# Nanobody variants against the BRCT domain of Pescadillo homolog

The target was the BRCT domain of the Pescadillo homolog from *Cryptococcus neoformans* var. *neoformans* serotype D.

Target sequence: RQNLLFSPYTFYLSRETSSRTWEFVVRAMGGKVITSLTAPTPADAPNADSITHVIIDRPITVERMREMEAGRKWVWIQPQWVADCVNKQKIISSEGYGP

Starting nanobody (VHH), numbered sequentially along the chain: QVQLQESGGGLVQPGSSLRLSCAASGFTFSDYDMHWVRQAPGKGPEWVSSISDDGSEKNYATSVKGRFSISRDNPSKTLYLQMNSLRPEDSAVYYCARFPQGDDYDDENGGFYRGQGTQVTVSS

Predicted structure:
């Protein structure tokens, strides 16, 4: 009935983010959420194939990211990207928001 | 410290109007885009509307567009939501919220703040 900004997306919220806050924000914009409480890493999620974005706010190597993806295509992105999308009410480029 | 306090909710009949207010303190209100989000009992939160820091850009969820109007008064540090033609599905707790901008992403709450909310009930 309404097509919200994040309706097509599933976000994994990393442990170091303020996950209660970002869960509220993402769900308010129609997105789906997986938290570190149910899956310690995004690779551990039973529905990992559905993940579109991994929200992360700590250093991580490209090699480690590719290892966790195991061939999946995830966007690894800082929480600021979520906030900026919501403030502008559009999906902005992920360039410059990587870990 | 950042504080947001919503008011103006109540019990009204379908077709009625209500005006919500949000009093802001503890930050430079005119520097921030502001948002309204609502949550009905037993449901997930739903974004409703946003307004840019200077009031020049306003956005609305499809479910409320044409019925709700967001505005702000920067001198009084107040955000408003005018709700017209209210329907039972608009019943919810309404929150105003501030998202992080610029350099304040690293605040203690990740730069995100909301109030405790104000209840709107639309019922015959």
């Amino acid at each position: 009935r309404q097509n919200l900004l994040f309706s097509p997306y599933t976000f994994y919220l990393s442990r170091e983010t303020s996950s209660r806050t970002w869960e509220f924000v993402v769900r308010a914009m129609g997105g789906k959420v997986i938290t570190s409480l149910t899956a310690p890493t995004p690779a551990d999620a039973p529905n990992a194939d559905s993940i579109t974005h991994v929200i992360i706010d700590r250093p991580i190597t490209v090699e480690r990211m590719r290892e966790m993806e195991a061939g999946r295509k995830w966007v690894w992105i800082q929480p600021q990207w979520v906030a900026d999308c919501v403030n502008k009410q559009k999906i902005i480029s992920s360039e410059g928001y990587g870990p | 410290q950042v504080q947001l306090q919503e008011s103006g909710g109540g019990l009204v009949q379908p077709g009625s109007s209500l005006r919500l207010s949000c009093a802001a303190s503890g930050f430079t209100f005119s520097d921030y885009d502001m948002h309204w989000v609502r949550q009905a009992p037993g449901k997930g939160p739903e974004w409703v509307s946003s307004i840019s820091d200077d009031g020049s850009e306003k956005n609305y969820a499809t479910s409320v567009k044409g019925r709700f109007s967001i505005s702000r008064d920067n001198p009084s540090k107040t955000l408003y939501l005018q709700m017209n033609s209210l329907r039972p599905e608009d019943s919810a707790v309404y929150y105003c919220a501030r998202f992080p901008q610029g350099d304040d992403y690293d605040d203690e709450n990740g730069g995100f703040y909301r109030g405790q909310g104000t209840q709107v009930t639309v019922s015959s």

All structures and binding effects described here were predicted by computation, and none was measured.

## 1. Phe99→Leu/Gly102→Ser

The predicted effect of Phe99→Leu/Gly102→Ser on binding was favorable. In the binder's CDR3, Phe99 had rested against target Val25 and Val86, whereas the smaller leucine retained only Val86. Ser102 grazed target Gln80, where glycine had made no lasting contact. These contacts did not reveal which mutation helped, and both entered the parent sequence for the next candidate.

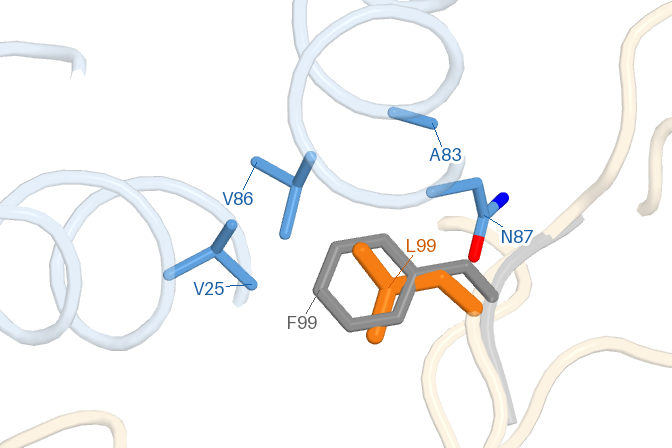
Phe99→Leu, with the old side chain in gray, the new one in orange, and target Val25, Ala83, Val86 and Asn87 in blue. Only one of the repeated predictions is pictured each time, with dashes for its possible hydrogen bonds; some don't hold up in repeat predictions, and the text doesn't count them.

## 2. Asn59→Gly/Tyr105→Arg

Asn59→Gly/Tyr105→Arg was flagged for a possible large loss of predicted affinity. In the parent sequence, CDR2 Asn59 lay against target Gln89, and CDR3 Tyr105 against target Gln80. The candidate could not be placed reliably on the target, so its contacts were unknown. Removing one side chain or exchanging an aromatic ring for a flexible cation could each have cost packing. Neither mutation was kept.

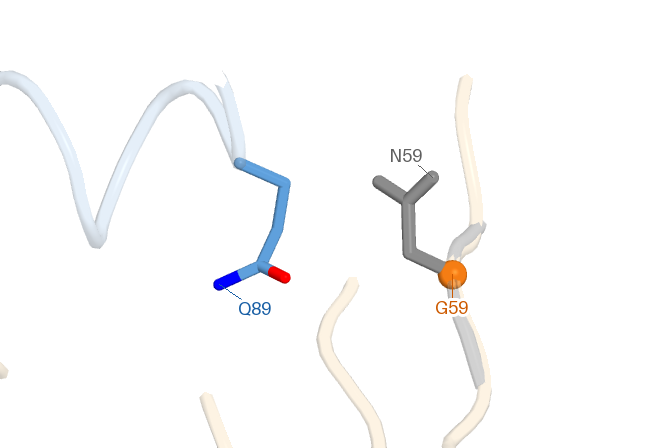
Asn59→Gly beside target Gln89, with the variant superimposed on the earlier design's pose.

## 3. Gly110→Asp

Gly110→Asp was predicted to impair binding severely. Gly110 of CDR3 had brushed target Ser18 and Trp22, and with aspartate no dependable binding arrangement emerged. Such marginal contacts did not explain so large a loss. The parent sequence was retained.

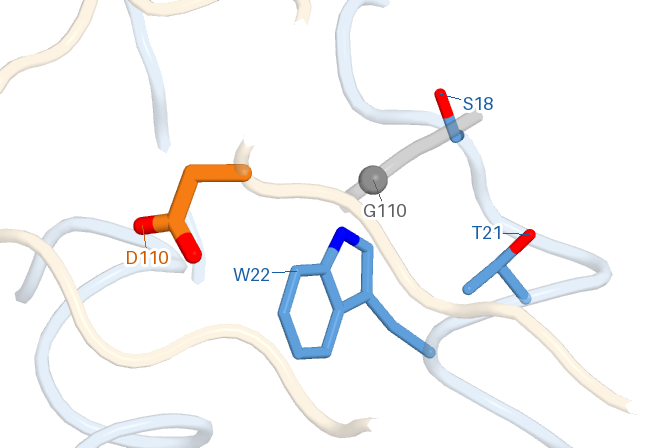
Gly110→Asp near target Ser18, Thr21 and Trp22, with the variant superimposed on the earlier design's pose.

## 4. Asn109→Asp

The computed effect of Asn109→Asp on binding was detrimental. A backbone hydrogen bond between CDR3 Asn109 and target Thr21 disappeared, and binder Phe112 lost contact with target Phe24. Because the two side chains are nearly identical in shape, the added charge or the missing amide donor may have shifted this stretch of the loop. The mutation was discarded.

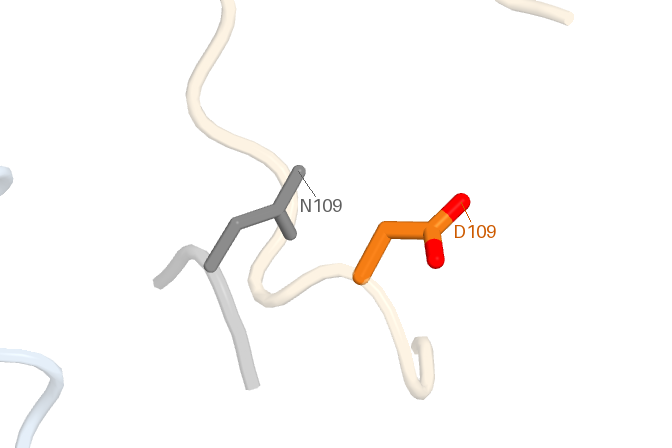
Asn109→Asp, with the old binder superimposed on the new pose and no target residue close enough to be drawn.

## 5. Asp33→Val

The prediction for Asp33→Val signaled a possible affinity gain. Both side chains at this CDR1 position lay against target Asn87, so the partner was unchanged. Valine may have suited the site because partly burying a small hydrophobic group costs less than stripping water from a carboxylate. Val33 joined the parent sequence.

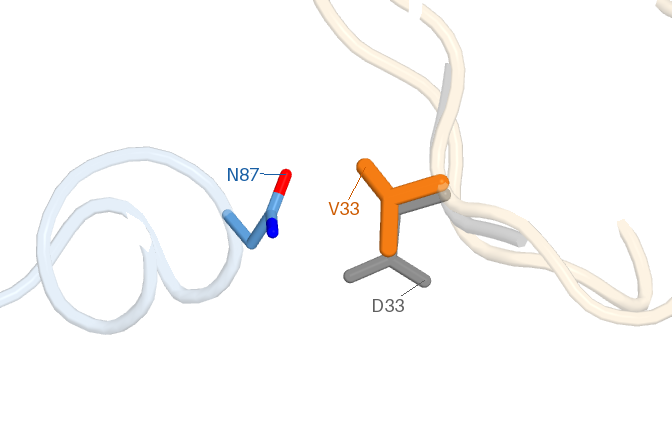
Asp33→Val beside target Asn87.

## 6. Gly110→Asp in the Val33 background

In the parent sequence carrying Val33, Gly110→Asp was predicted to improve binding. Glycine had only skimmed target Trp22, and aspartate held no persistent contact, leaving the gain unexplained. The same mutation had fared very poorly in candidate 3, which differed only at position 33, so its computed effect appeared to depend on context. Asp110 was carried forward.

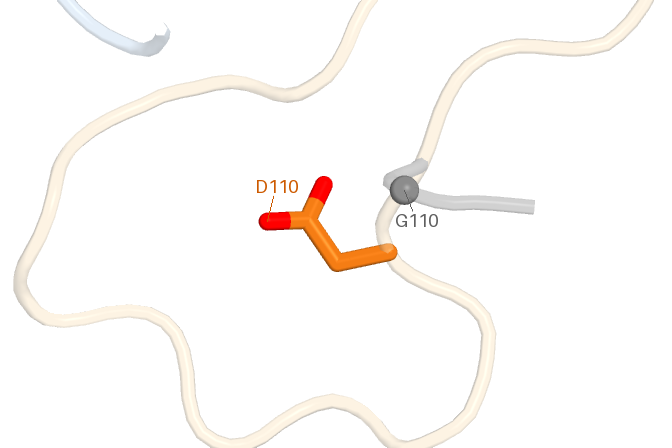
Gly110→Asp, with the old binder overlaid on the new pose and no target residue near enough to be shown.

## 7. His35→Leu

The modelled effect of His35→Leu on binding was strongly detrimental. His35 of CDR1 had packed against target Val86 and formed a hydrogen bond with Asn87. Leucine, whose side chain cannot make that bond, scarcely reached Val86. New contacts from binder Val37 to target Ala28 and from binder Asp110 to target Trp22 evidently did not compensate, and histidine was retained.

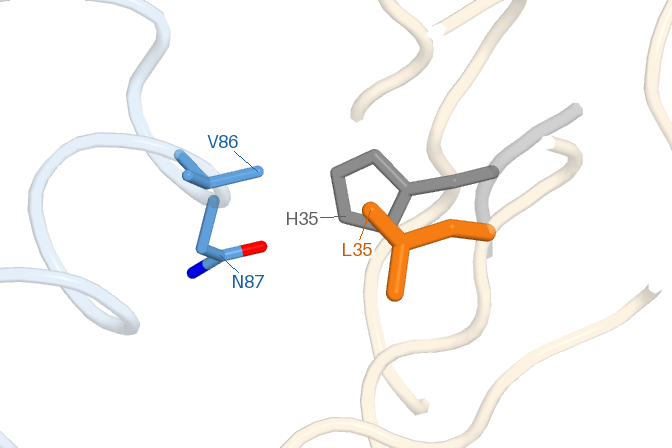
His35→Leu beside target Val86 and Asn87.

## 8. Asp103→Glu/Phe112→Asp

Asp103→Glu/Phe112→Asp was flagged for a possible loss of computed affinity. Within CDR3, position 103 made no sustained target contact with either side chain. Phe112, however, had covered target Thr21, Phe24 and Val25, and aspartate kept only Thr21. Uncovering this hydrophobic helical surface was the likelier cause, although the mutations were not separated. Both were dropped.

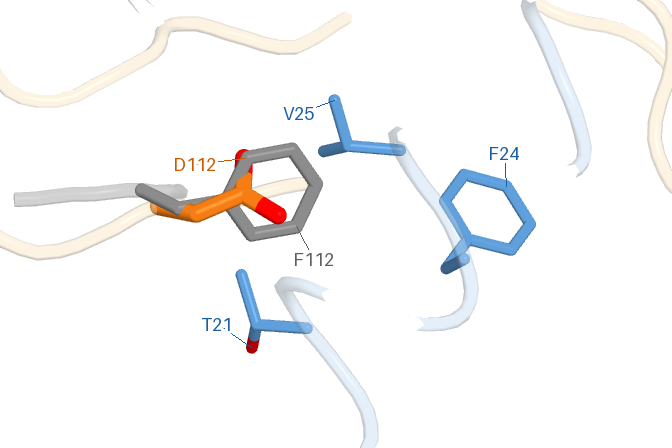
Phe112→Asp beside target Thr21, Phe24 and Val25.

## 9. Val33→Thr/Asn59→Thr

Val33→Thr/Asn59→Thr was expected to make little or no difference to binding. Binder Thr33 still met target Asn87, and binder Thr59 still met target Gln89. Threonine shares valine's branched shape and, like asparagine, is small and polar, which may explain the tolerance. The parent sequence stayed unchanged.

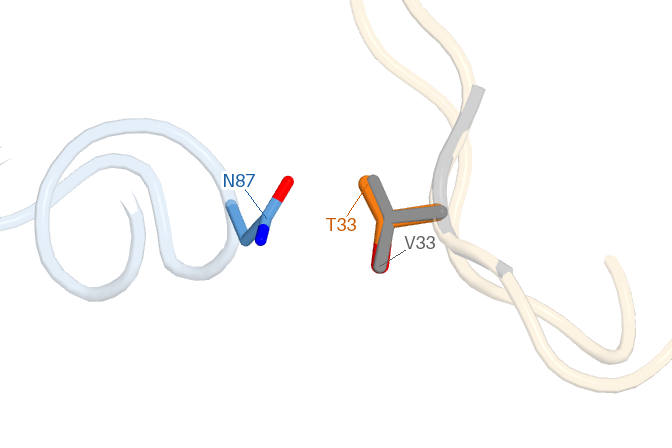
Val33→Thr beside target Asn87.

## 10. Gln101→Leu/Ser102→Arg

The predicted effect of Gln101→Leu/Ser102→Arg on binding was favorable. In CDR3, Gln101 had lightly touched target Gln80, Asp84 and Asn87, and leucine remained at the fringe of Gln80 and Asn87. Ser102 had only grazed target Gln80 and Asp84, whereas the longer arginine formed a hydrogen bond to the backbone of target Gly96 and lay against Tyr97. Binder Leu99 also gained contacts with target Val25 and Asn87. Either the reach to this target loop or the closer packing could have contributed, and both mutations were adopted.

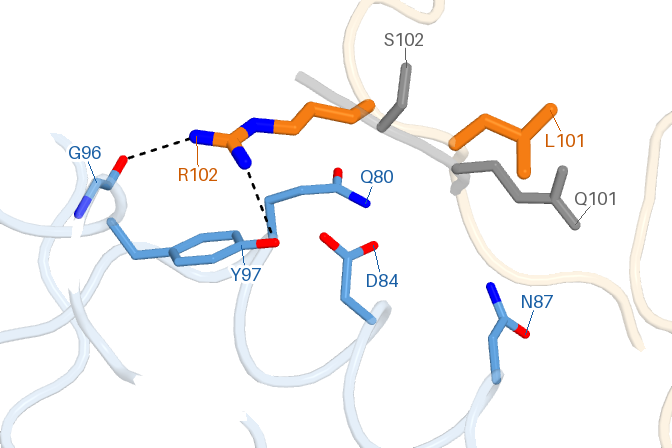
Gln101→Leu/Ser102→Arg with target Gln80, Asp84, Asn87, Gly96 and Tyr97.

## 11. Val33→Phe/Leu101→Asp

Modelling of Val33→Phe/Leu101→Asp pointed to a possible affinity loss. Phe33 still contacted target Asn87, while Asp101 brushed only target Gln80. Binder Trp47 and Leu99 lost their packing against target Ala28 and Asn87, respectively, although binder His35 gained packing against Asn87 and binder Asp110 formed a hydrogen bond to target Trp22. The added bulk or the added charge may have shifted how the binder sat. The candidate was set aside.

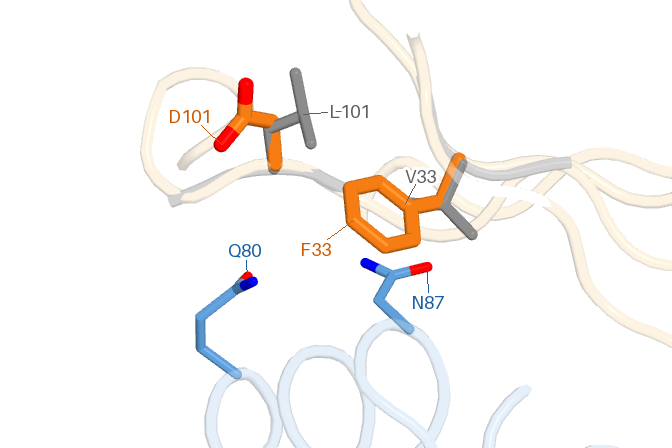
Val33→Phe/Leu101→Asp with target Gln80 and Asn87.

## 12. Pro100→Tyr/Phe112→Tyr

Pro100→Tyr/Phe112→Tyr was predicted to weaken binding greatly. Pro100 of CDR3 had nestled against target Trp22 and Ala83, with a backbone hydrogen bond to Gln80. Tyr100 kept only a faint touch on Gln80, and binder Leu99 lost target Asn87. Since Tyr112 preserved the contacts with target Thr21, Phe24 and Val25, the loss of the compact, rigid proline was the more plausible cause. Neither mutation was retained.

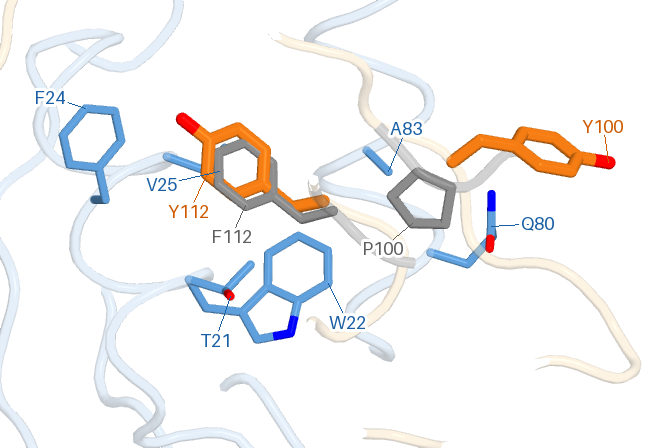
Pro100→Tyr/Phe112→Tyr with target Thr21, Trp22, Phe24, Val25, Gln80 and Ala83.

## 13. Asp110→Leu

The computed effect of Asp110→Leu on binding was detrimental. In the current parent sequence Asp110 rested against target Trp22, whereas leucine met target Ser18 instead. The hydrogen bond from framework Ser63 to target Gln2 was also lost, suggesting an adjustment that extended beyond CDR3. Aspartate was kept.

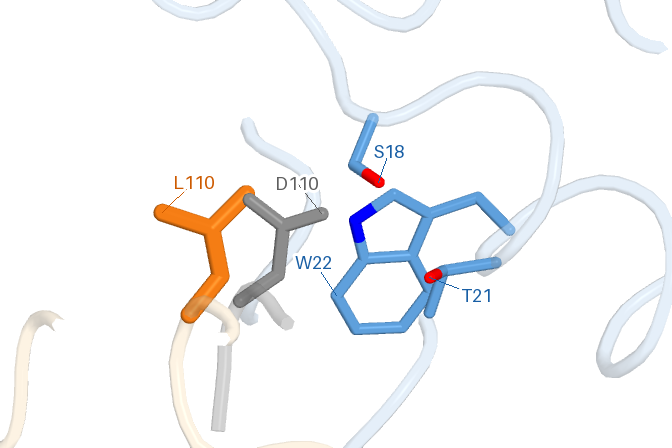
Asp110→Leu near target Ser18, Thr21 and Trp22.

## 14. Val33→Gln/Asp110→Val

Val33→Gln/Asp110→Val was flagged for a possible drop in predicted affinity. Gln33 maintained the contact with target Asn87, but Val110 lost target Trp22 and found no stable replacement. This agreed with the result for leucine at position 110, although the longer, polar side chain at position 33 may also have mattered. The parent sequence stood.

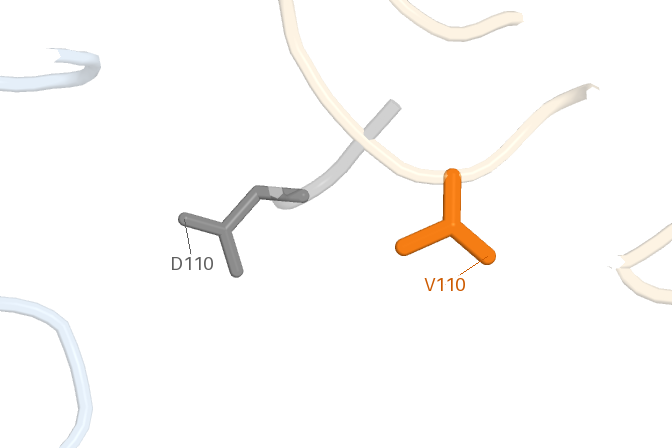
Asp110→Val, with the old binder superimposed on the new pose and no target residue close enough to appear.

## 15. Glu57→Asp/Pro100→Leu

Glu57→Asp/Pro100→Leu was expected to impair binding severely. Shortening CDR2 Glu57 removed only a glancing contact with target Lys88. Leu100, by contrast, lost both the packing against target Trp22 and Ala83 and the backbone hydrogen bond to Gln80. Together with candidate 12, this suggested that proline shaped the loop to fit here, although it was never mutated alone. The candidate was rejected.

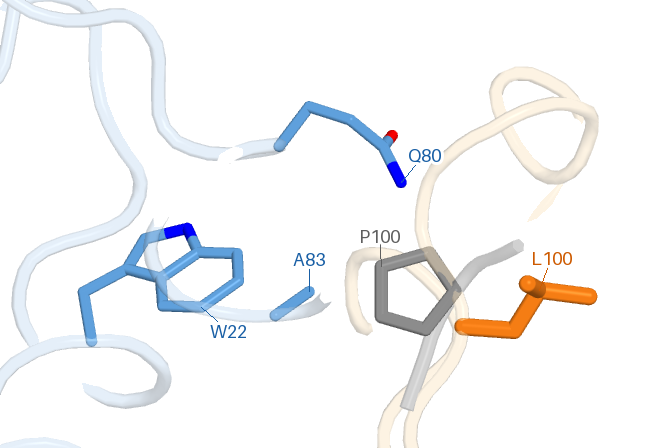
Pro100→Leu with target Trp22, Gln80 and Ala83.

## 16. Leu101→Gly

The modelled effect of Leu101→Gly on binding was unfavorable. Leucine had made only light contact with target Gln80 and Asn87, and glycine still brushed Gln80, but neighboring Leu99 lost target Val25 and Asn87. Leu101 may therefore have acted indirectly, supporting a loop conformation that flexible glycine could not hold. Leucine was retained.

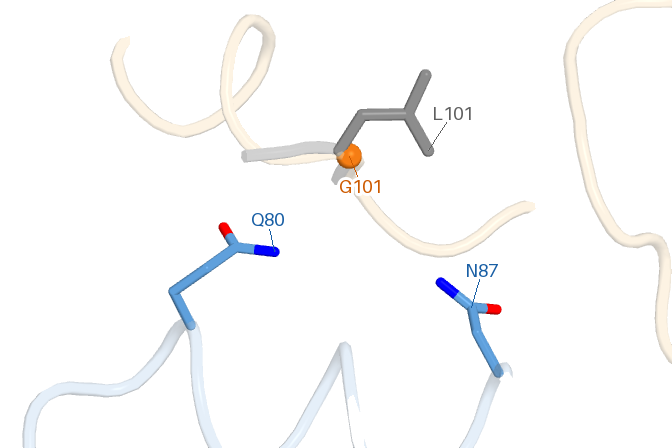
Leu101→Gly near target Gln80 and Asn87.

## The final design and the target's preferences

Candidate 10 was the best design overall, with far better predicted binding than the starting nanobody. It differed from the start by Asp33→Val/Phe99→Leu/Gln101→Leu/Gly102→Arg/Gly110→Asp, and its interface was modelled with confidence.

Final sequence: QVQLQESGGGLVQPGSSLRLSCAASGFTFSDYVMHWVRQAPGKGPEWVSSISDDGSEKNYATSVKGRFSISRDNPSKTLYLQMNSLRPEDSAVYYCARLPLRDDYDDENDGFYRGQGTQVTVSS

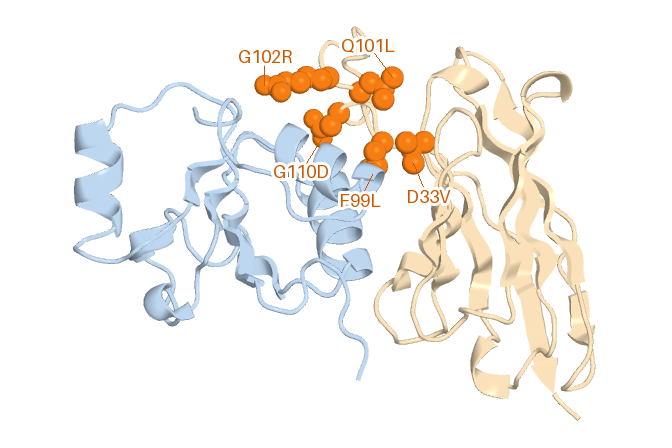
The whole final complex, with the target in pale blue, the binder in pale orange and the side chains that differ from the start as orange spheres.

The predictions favored hydrophobic cover for the target's helical surface from Thr21 to Met29. Binder Phe112 supplied an aromatic ring over Thr21, Phe24 and Val25. Framework Val37, Pro45 and Arg114 also met target Phe24, while Trp47 packed against target Ala28, Met29 and Gln89, although none of these framework positions was varied.

Around target Gln80 to Asn87, the predictions favored close packing combined with specific hydrogen bonds: histidine at binder position 35, proline at 100, leucines at 99 and 101, and a small, uncharged, branched residue at 33. The preferred design also used Arg102 to reach target Gly96 and Tyr97, Asn109 to maintain the backbone bond to target Thr21, and Asp110 beside target Trp22, the last being beneficial only once Val33 was present.

The predictions argued most strongly against leucine at binder position 35 and against the paired mutations that replaced Pro100 or removed Asn59 and Tyr105 together. They also disfavored aspartate at 109, glycine at 101, aliphatic residues at 110 and, on the evidence of paired mutations alone, larger residues at 33 and aspartate at 101 or 112.